Mutational analysis of a nanobody against a DUF5678 domain-containing protein

The target is a DUF5678 domain-containing protein from bacteria of the candidate phyla. Its site combines strand, helix and loop residues, many of them hydrophobic. All structures and binding outcomes described here are computed predictions, and none has been measured in an assay.

Target sequence: MAAIDWTKIYKKYKGLWVALKDDEQTVISSGKTLKETAEKAKTKGFEKPIFMRIPQRVSYFAGKNYIR

Starting binder, a 125-residue nanobody: DVQLVESGGGSVQAGGSLRLSCAASGKTFIIPIMGWFRQAPGKEREGVAAGVRDYDDTYYADSVKGRFTVSLDNAENTVYLQMNSLKPEDTALYYCAALQLVHLDFFDAKHYDYWGQGTQVTVSS

The predicted pose of the binder on its target:
Amino acid sequence: MAAIDWTKIYKKYKGLWVALKDDEQTVISSGKTLKETAEKAKTKGFEKPIFMRIPQRVSYFAGKNYIR
Amino acid sequence: DVQLVESGGGSVQAGGSLRLSCAASGKTFIIPIMGWFRQAPGKEREGVAAGVRDYDDTYYADSVKGRFTVSLDNAENTVYLQMNSLKPEDTALYYCAALQLVHLDFFDAKHYDYWGQGTQVTVSS
């Protein structure tokens, strides 16, 4: 089972929700709220994505915290 | 790397109230959803309430709507469950739970990564 590295996502989407494909790496959509992010993903044809909330201020400690 | 500790359980007469607390510690900044589950003797663990961090979005099982209120204190990394109008059927071991990767089925226990030890709530008639 390969490790997942979210470092780029954490840097790009600080303080936002992201919707991910089943690979847990490919961003479908982002938004300020879970509901907004889910609606955007649904518009793109993704009805059951996986969501993650990206912290605003803790990405500085990202190395060990971004690996699943 | 996230620890959850529940408190506030106890015994109360039907119609009474209790307030449960769950303090989170460790890498709490990765946790967008915290919630409460319960398990009565001989039954499956079931979702009770869940809250989305940084927003007022809350979700409840139908059996507790209007009686239970979940709230989050992000500064203290603590989730609360205010339980009012308690019934004997609410008797259970109550668990605090947290997840990082969110599926929109907030009450599927399999999606929660972190669990507390549980706090007992007993409601006598």
């Amino acid at each position: 089972m390969a490790a997942i590295d979210w470092t780029k996502i954490y840097k790009k989407y600080k303080g936002l929700w992201v919707a991910l494909k089943d690979d847990e790496q490919t961003v479908i959509s982002s938004g300020k709220t879970l509901k907004e992010t889910a609606e955007k993903a649904k518009t793109k044809g993704f009805e059951k994505p996986i969501f993650m909330r990206i912290p605003q201020r803790v990405s500085y400690f990202a190395g060990k915290n971004y690996i699943r | 790397d996230v620890q959850l500790v529940e408190s506030g359980g106890g015994s109360v007469q039907a119609g009474g109230s209790l307030r449960l607390s769950c303090a989170a510690s460790g890498k709490t900044f990765i946790i967008p959803i915290m919630g409460w589950f319960r398990q009565a003797p001989g039954k499956e663990r079931e979702g009770v309430a869940a809250g989305v961090r940084d927003y007022d979005d809350t979700y409840y099982a139908d059996s507790v709507k209007g009686r239970f209120t979940v709230s989050l204190d992000n500064a203290e990394n603590t989730v609360y469950l205010q339980m009012n109008s308690l019934k004997p059927e609410d008797t259970a071991l109550y668990y605090c739970a947290a997840l990082q990767l969110v599926h929109l089925d907030f009450f599927d226990a399999k999606h929660y990564d972190y669990w507390g030890q549980g706090t007992q709530v007993t409601v006598s008639s």

Numbering is sequential along each chain and follows no antibody scheme. In the starting complex, binder CDR3 lies against target strand residues I50, F51 and M52, while CDR1 and CDR2 both reach target W17 and R53. Each round applies one mutation to the reference, meaning the best design so far, and is judged against it. All mutations are in the binder.

Round 1. Variant D54L has far lower predicted affinity than the reference, here the starting design. In CDR2, D54 forms a salt bridge with target R53, which leucine cannot make. The lost charge pair is a plausible cause, but the variant cannot be placed reliably on the target, so its contacts are unknown. D54 is retained.

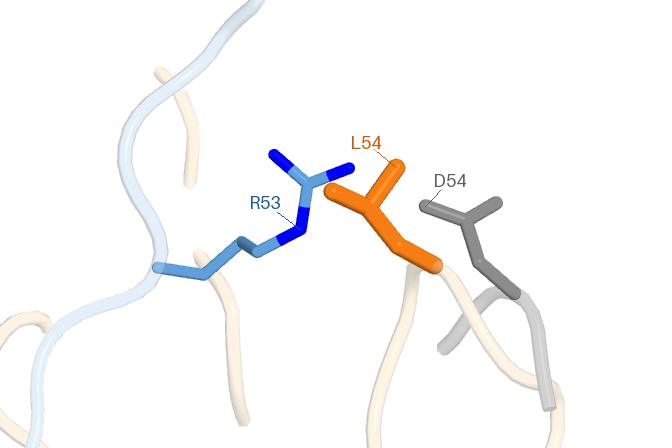
D54L beside target R53, with the old side chain in gray, the new one in orange and the target residue in blue. The close-ups each come from a single predicted structure, whose polar contacts are dashed; the description keeps to bonds found in a majority of the models.

Round 2. L101F is predicted to render the binder much less potent at binding the target. In CDR3, L101 nestles among target W6, I50, M52 and R68. Phenylalanine is also hydrophobic, yet gives no dependable binding geometry, suggesting that a rigid ring fits this space poorly. The mutation is discarded.

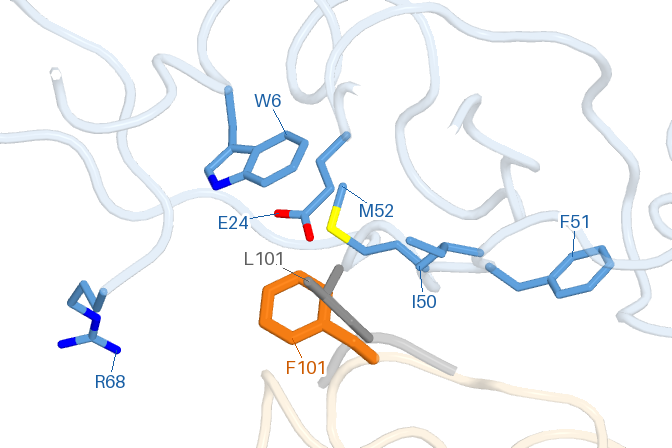
L101F among target W6, E24, I50, F51, M52 and R68.

Round 3. When L101Y is assessed, the modelled binder falls far short of the reference. Tyrosine brings a ring and a polar hydroxyl to the same largely nonpolar patch, and no convincing complex emerges. Since phenylalanine also does badly, the hydroxyl is unlikely to be the whole problem. L101 stays.

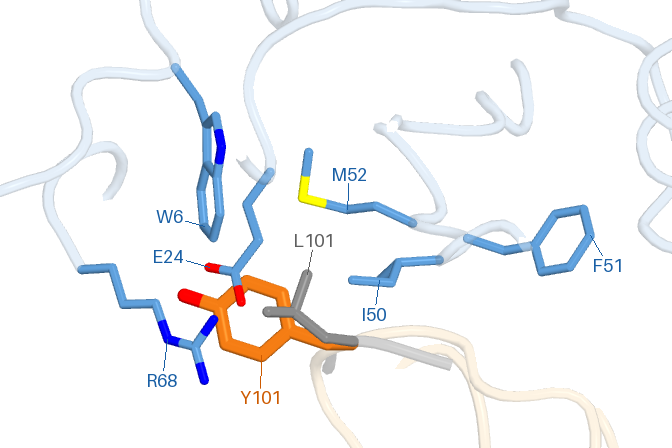
L101Y laid onto the earlier design's pose, near target W6, I50, M52 and R68.

Round 4. In silico, I33T should sharply lower affinity for the target. In CDR1, I33 only grazes target W17, yet the smaller, polar threonine leaves the binder's placement uncertain. So slight a contact does not explain the loss; a hydrophobic residue may be needed here to support the loop itself. The reference is unchanged.

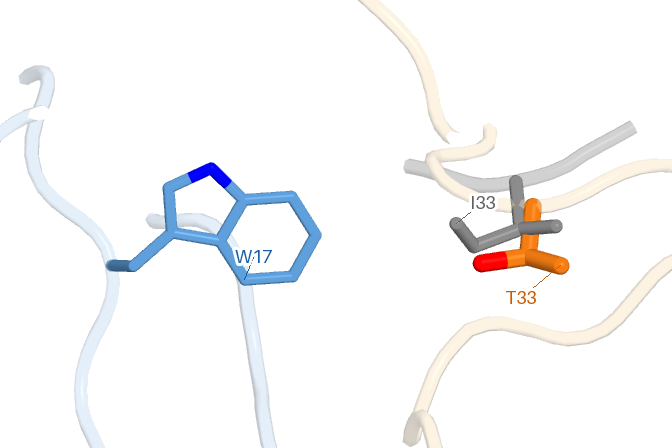
I33T beside target W17.

Round 5. Variant V102L has lower computed affinity than the reference. In CDR3, V102 rests against target W17 and F51, and its backbone hydrogen-bonds to that of F51. The variant has no reliable pose, but the longer leucine may be hard to accommodate where two backbones lie so close. V102 is kept.

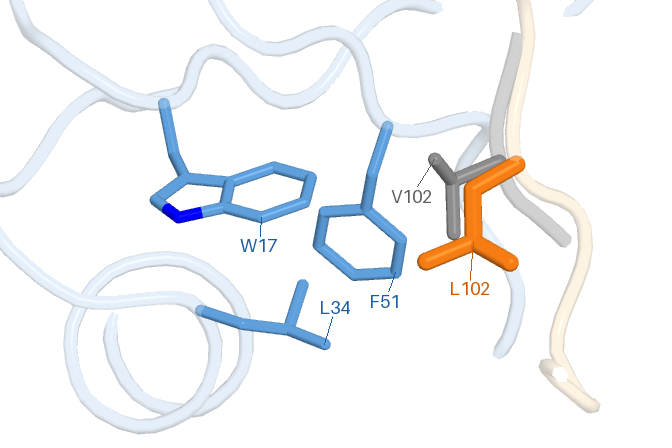
V102L with target W17, L34 and F51.

Round 6. L101I is expected to make the binder far less potent at binding the target. Isoleucine matches leucine in size but branches nearer the backbone, and the packing against target W6, I50, M52 and R68 gives way to an unresolved binding mode. With the two aromatic variants, this implies that the site selects for leucine's shape. The mutation is dropped.

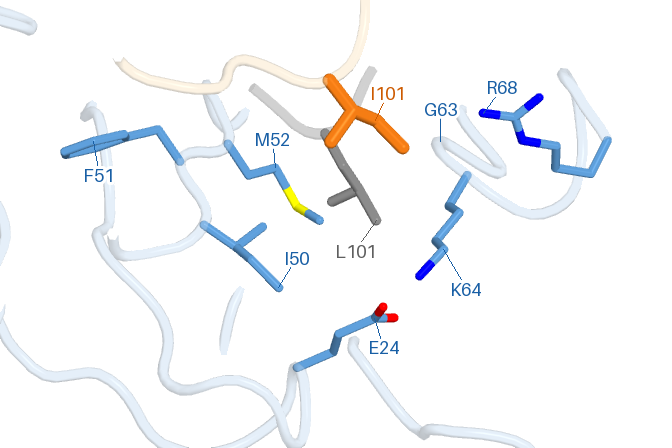
L101I with target E24, I50, F51, M52, G63, K64 and R68.

Round 7. On assessment of Y55S, the binder outperforms the reference in predicted binding. In CDR2, Y55 leans on target T33, whereas serine makes no consistent contact. Losing a contact does not itself explain the gain, though a small polar residue may let the loops settle more favorably than a bulky ring does. Y55S is carried forward as the new reference.

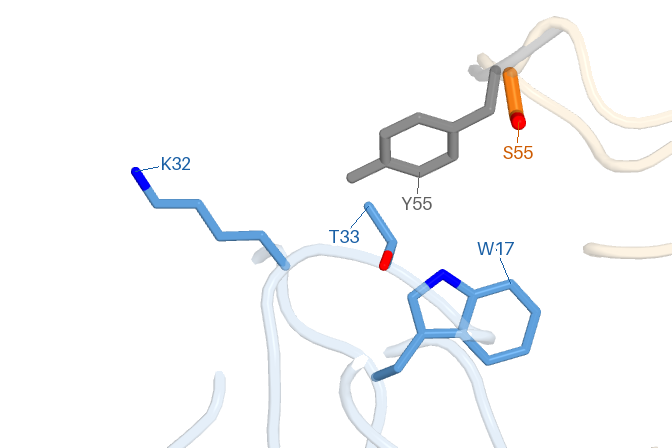
Y55S near target W17, K32 and T33.

Round 8. In silico, Q100N should greatly reduce affinity. In CDR3, Q100 hydrogen-bonds to target Y10 in the starting design, and in the current reference it lightly contacts target W6, Y10, F51 and M52. Asparagine keeps the amide but is one methylene shorter and brushes only F51, so reach probably matters. Q100 is retained.

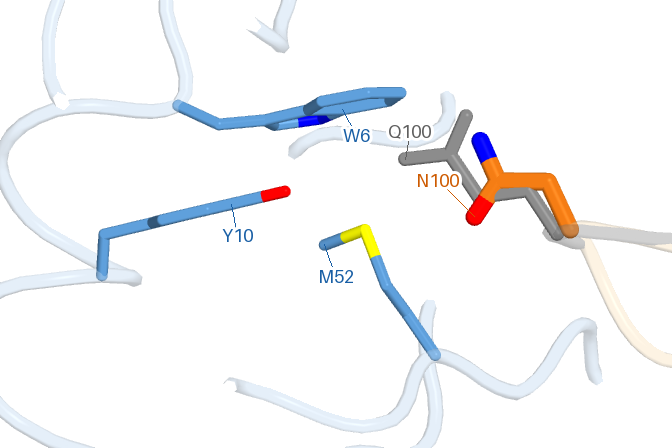
Q100N with target W6, Y10 and M52.

Round 9. Variant P32Q shows lower predicted affinity than the reference. In CDR1, P32 sits against both target W17 and R53, while glutamine keeps only the R53 contact. The cost may come from losing proline's packing on the indole, its restraint of the backbone, or both. The mutation is not adopted.

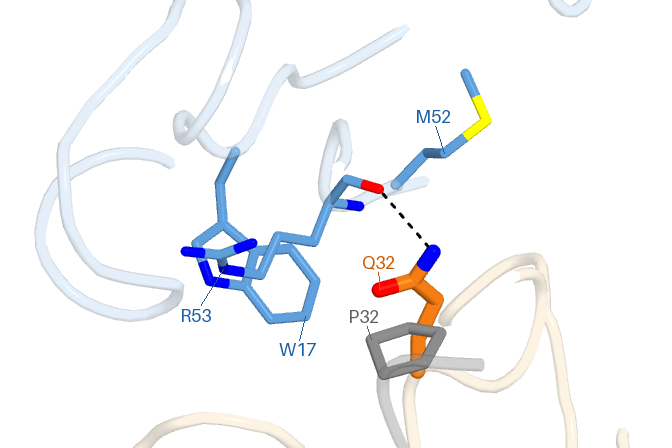
P32Q with target W17, M52 and R53.

Round 10. I30S renders the binder less potent in modelled binding. This CDR1 position makes only marginal contact with target Y10 before and after, so the contacts offer no explanation. A small polar side chain may simply suit these surroundings less than an aliphatic one. I30 stays.

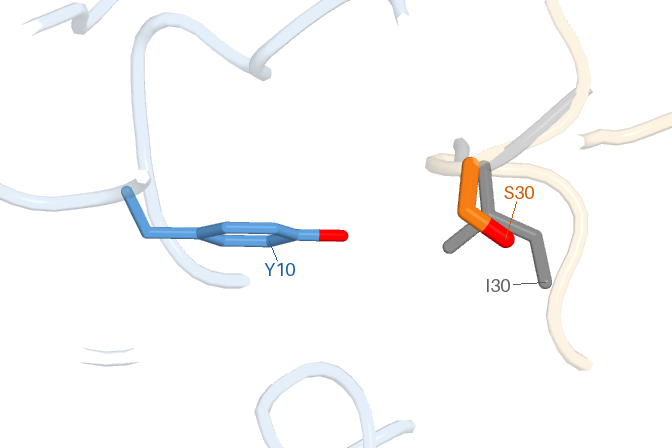
I30S beside target Y10.

Round 11. With I33L assessed, the binder is predicted to outperform the reference. The faint contact of I33 with target W17 disappears, and leucine has no persistent target partner. The benefit is therefore probably indirect, perhaps through better packing within the nanobody, which would also fit the poor result with polar threonine. I33L joins Y55S in the new reference.

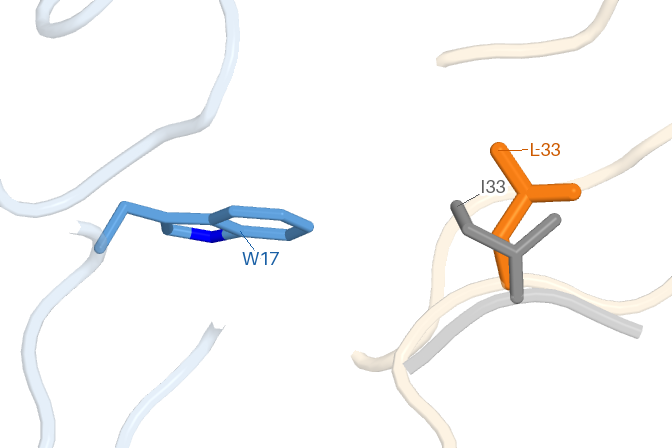
I33L beside target W17.

Round 12. In silico, P32F should lower affinity for the target. Phenylalanine preserves the packing against target W17 and R53, and binder Q100 gains a contact with target M52. These contacts do not account for the decline, which points instead to proline's compact shape or its effect on the loop. P32 is kept.

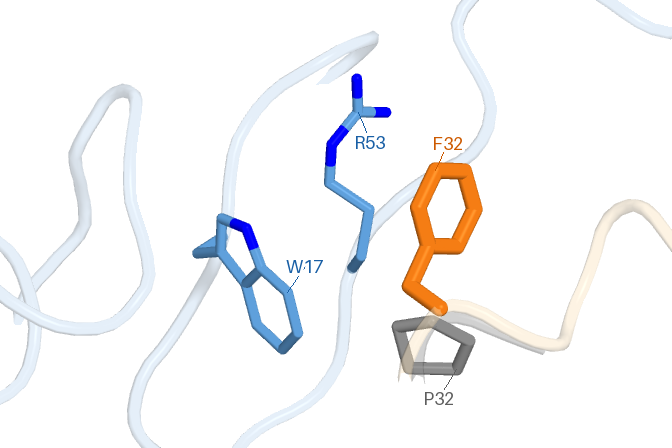
P32F with target W17 and R53.

Round 13. For variant P32M, computed affinity is lower than that of the reference. Like glutamine, methionine holds on to target R53 but loses W17. A flexible chain appears to be a poor substitute for the proline ring even when it is nonpolar. The reference stands.

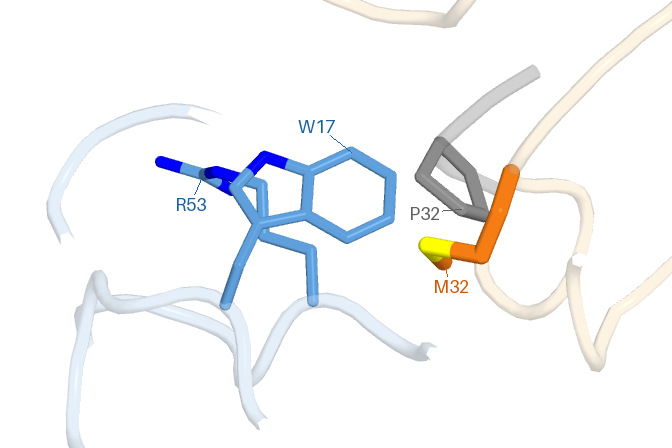
P32M with target W17 and R53.

Round 14. V52S is predicted to leave the binder less potent at binding the target. In CDR2, V52 packs against target W17, which serine hardly reaches. A salt bridge between binder D54 and target R53, absent from the current reference, reappears but apparently does not make up for the lost nonpolar contact. V52 is retained.

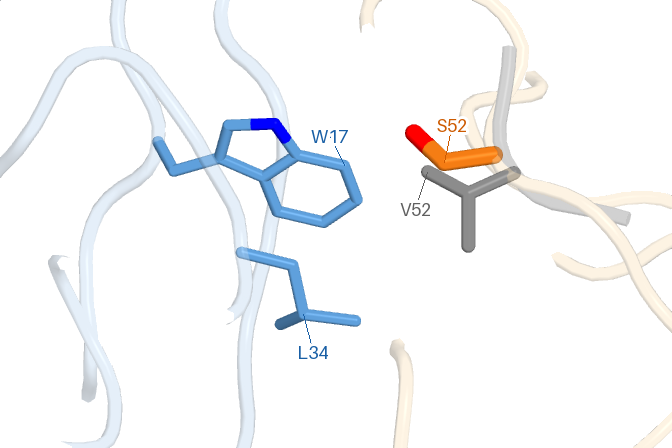
V52S with target W17 and L34.

Round 15. When I30L is assessed, the modelled binder performs much like the reference. By this stage I30 lies against target Y66, and leucine keeps that contact while adding one with target Y10. Given the loss with serine, aliphatic bulk seems to matter more here than exact branching. I30L is not carried forward.

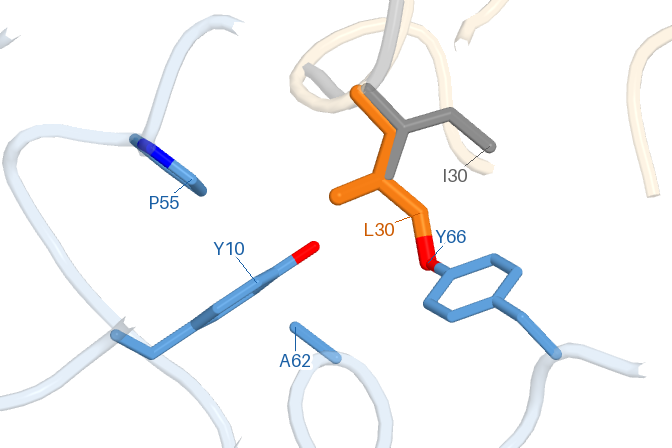
I30L with target Y10, P55, A62 and Y66.

Round 16. In silico, P32W should weaken binding. Tryptophan contacts target W17 and R53, as proline and phenylalanine do. Amide, thioether and aromatic replacements all fare worse whether or not they reach W17, which supports a conformational role for proline. P32 again stays.

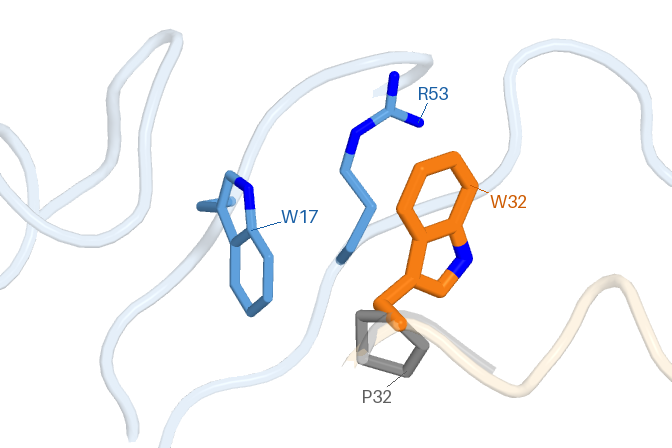
P32W with target W17 and R53.

Round 17. Variant K27G has a predicted affinity similar to that of the reference. In CDR1, K27 skims target N65, and glycine instead skims target A62 and G63. The binder shifts, bringing its I30 against target R53 and P55 and its V52 against target L34, with no net advantage. The lysine seems dispensable, but the reference is left as it is.

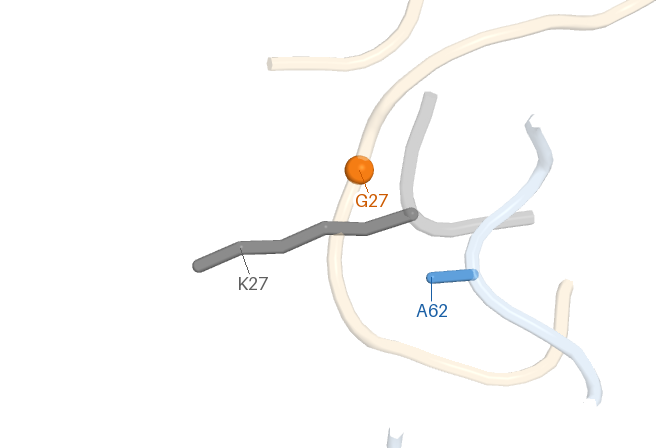
K27G near target A62, with the old binder laid onto the new pose.

Round 18. V102A is expected to render the binder less potent at binding the target. Alanine preserves the backbone hydrogen bond to target F51 but gives up side-chain packing on target W17 and F51, and a regained salt bridge from binder D54 to target R53 does not rescue it. As leucine is also worse, valine appears to be about the size this spot accepts. V102 is retained.

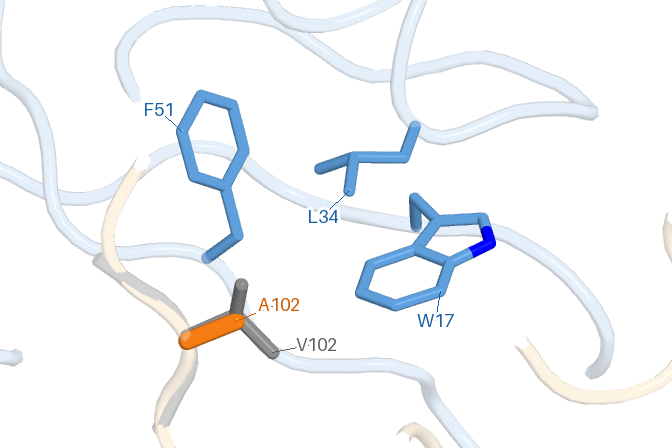
V102A with target W17, L34 and F51.

The best design overall is I33L/Y55S, which has a confidently modelled interface and is predicted to bind far better than the starting nanobody.

Final sequence: DVQLVESGGGSVQAGGSLRLSCAASGKTFIIPLMGWFRQAPGKEREGVAAGVRDSDDTYYADSVKGRFTVSLDNAENTVYLQMNSLKPEDTALYYCAALQLVHLDFFDAKHYDYWGQGTQVTVSS

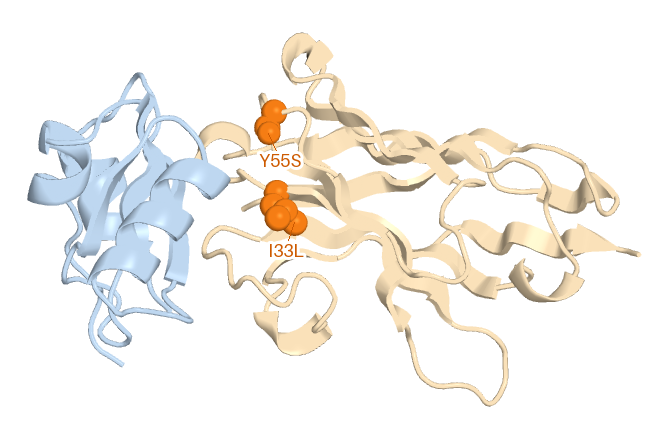
The final complex, with the target in pale blue, the binder in pale orange and the I33L/Y55S side chains as orange spheres.

The predictions favor an interface carried by a closely fitted, largely hydrophobic CDR3. Binder position 101 prefers leucine, which contacts target W6, E24, I50 and M52 in the final complex. Position 102 prefers valine, which covers target W17 and F51 while pairing with the F51 backbone, and position 100 prefers glutamine, which reaches target Y10 and Y66. Binder H103, L104 and F106 meet target I50, F51 and L34, respectively, although no alternatives are tested.

Outside CDR3, the predictions favor binder P32 and V52 against target W17, and isoleucine or leucine at position 30 against target Y66. They also favor leucine at 33 and serine at 55, neither of which steadily touches the target, so positions bordering the interface deserve attention. The changes to avoid are aromatic or β-branched residues at 101, a larger or smaller residue at 102, a shorter amide at 100, replacement of P32, and small polar residues at 30, 33 or 52. Leucine at 54 is also disfavored in the starting design, although the final interface lacks the D54 salt bridge.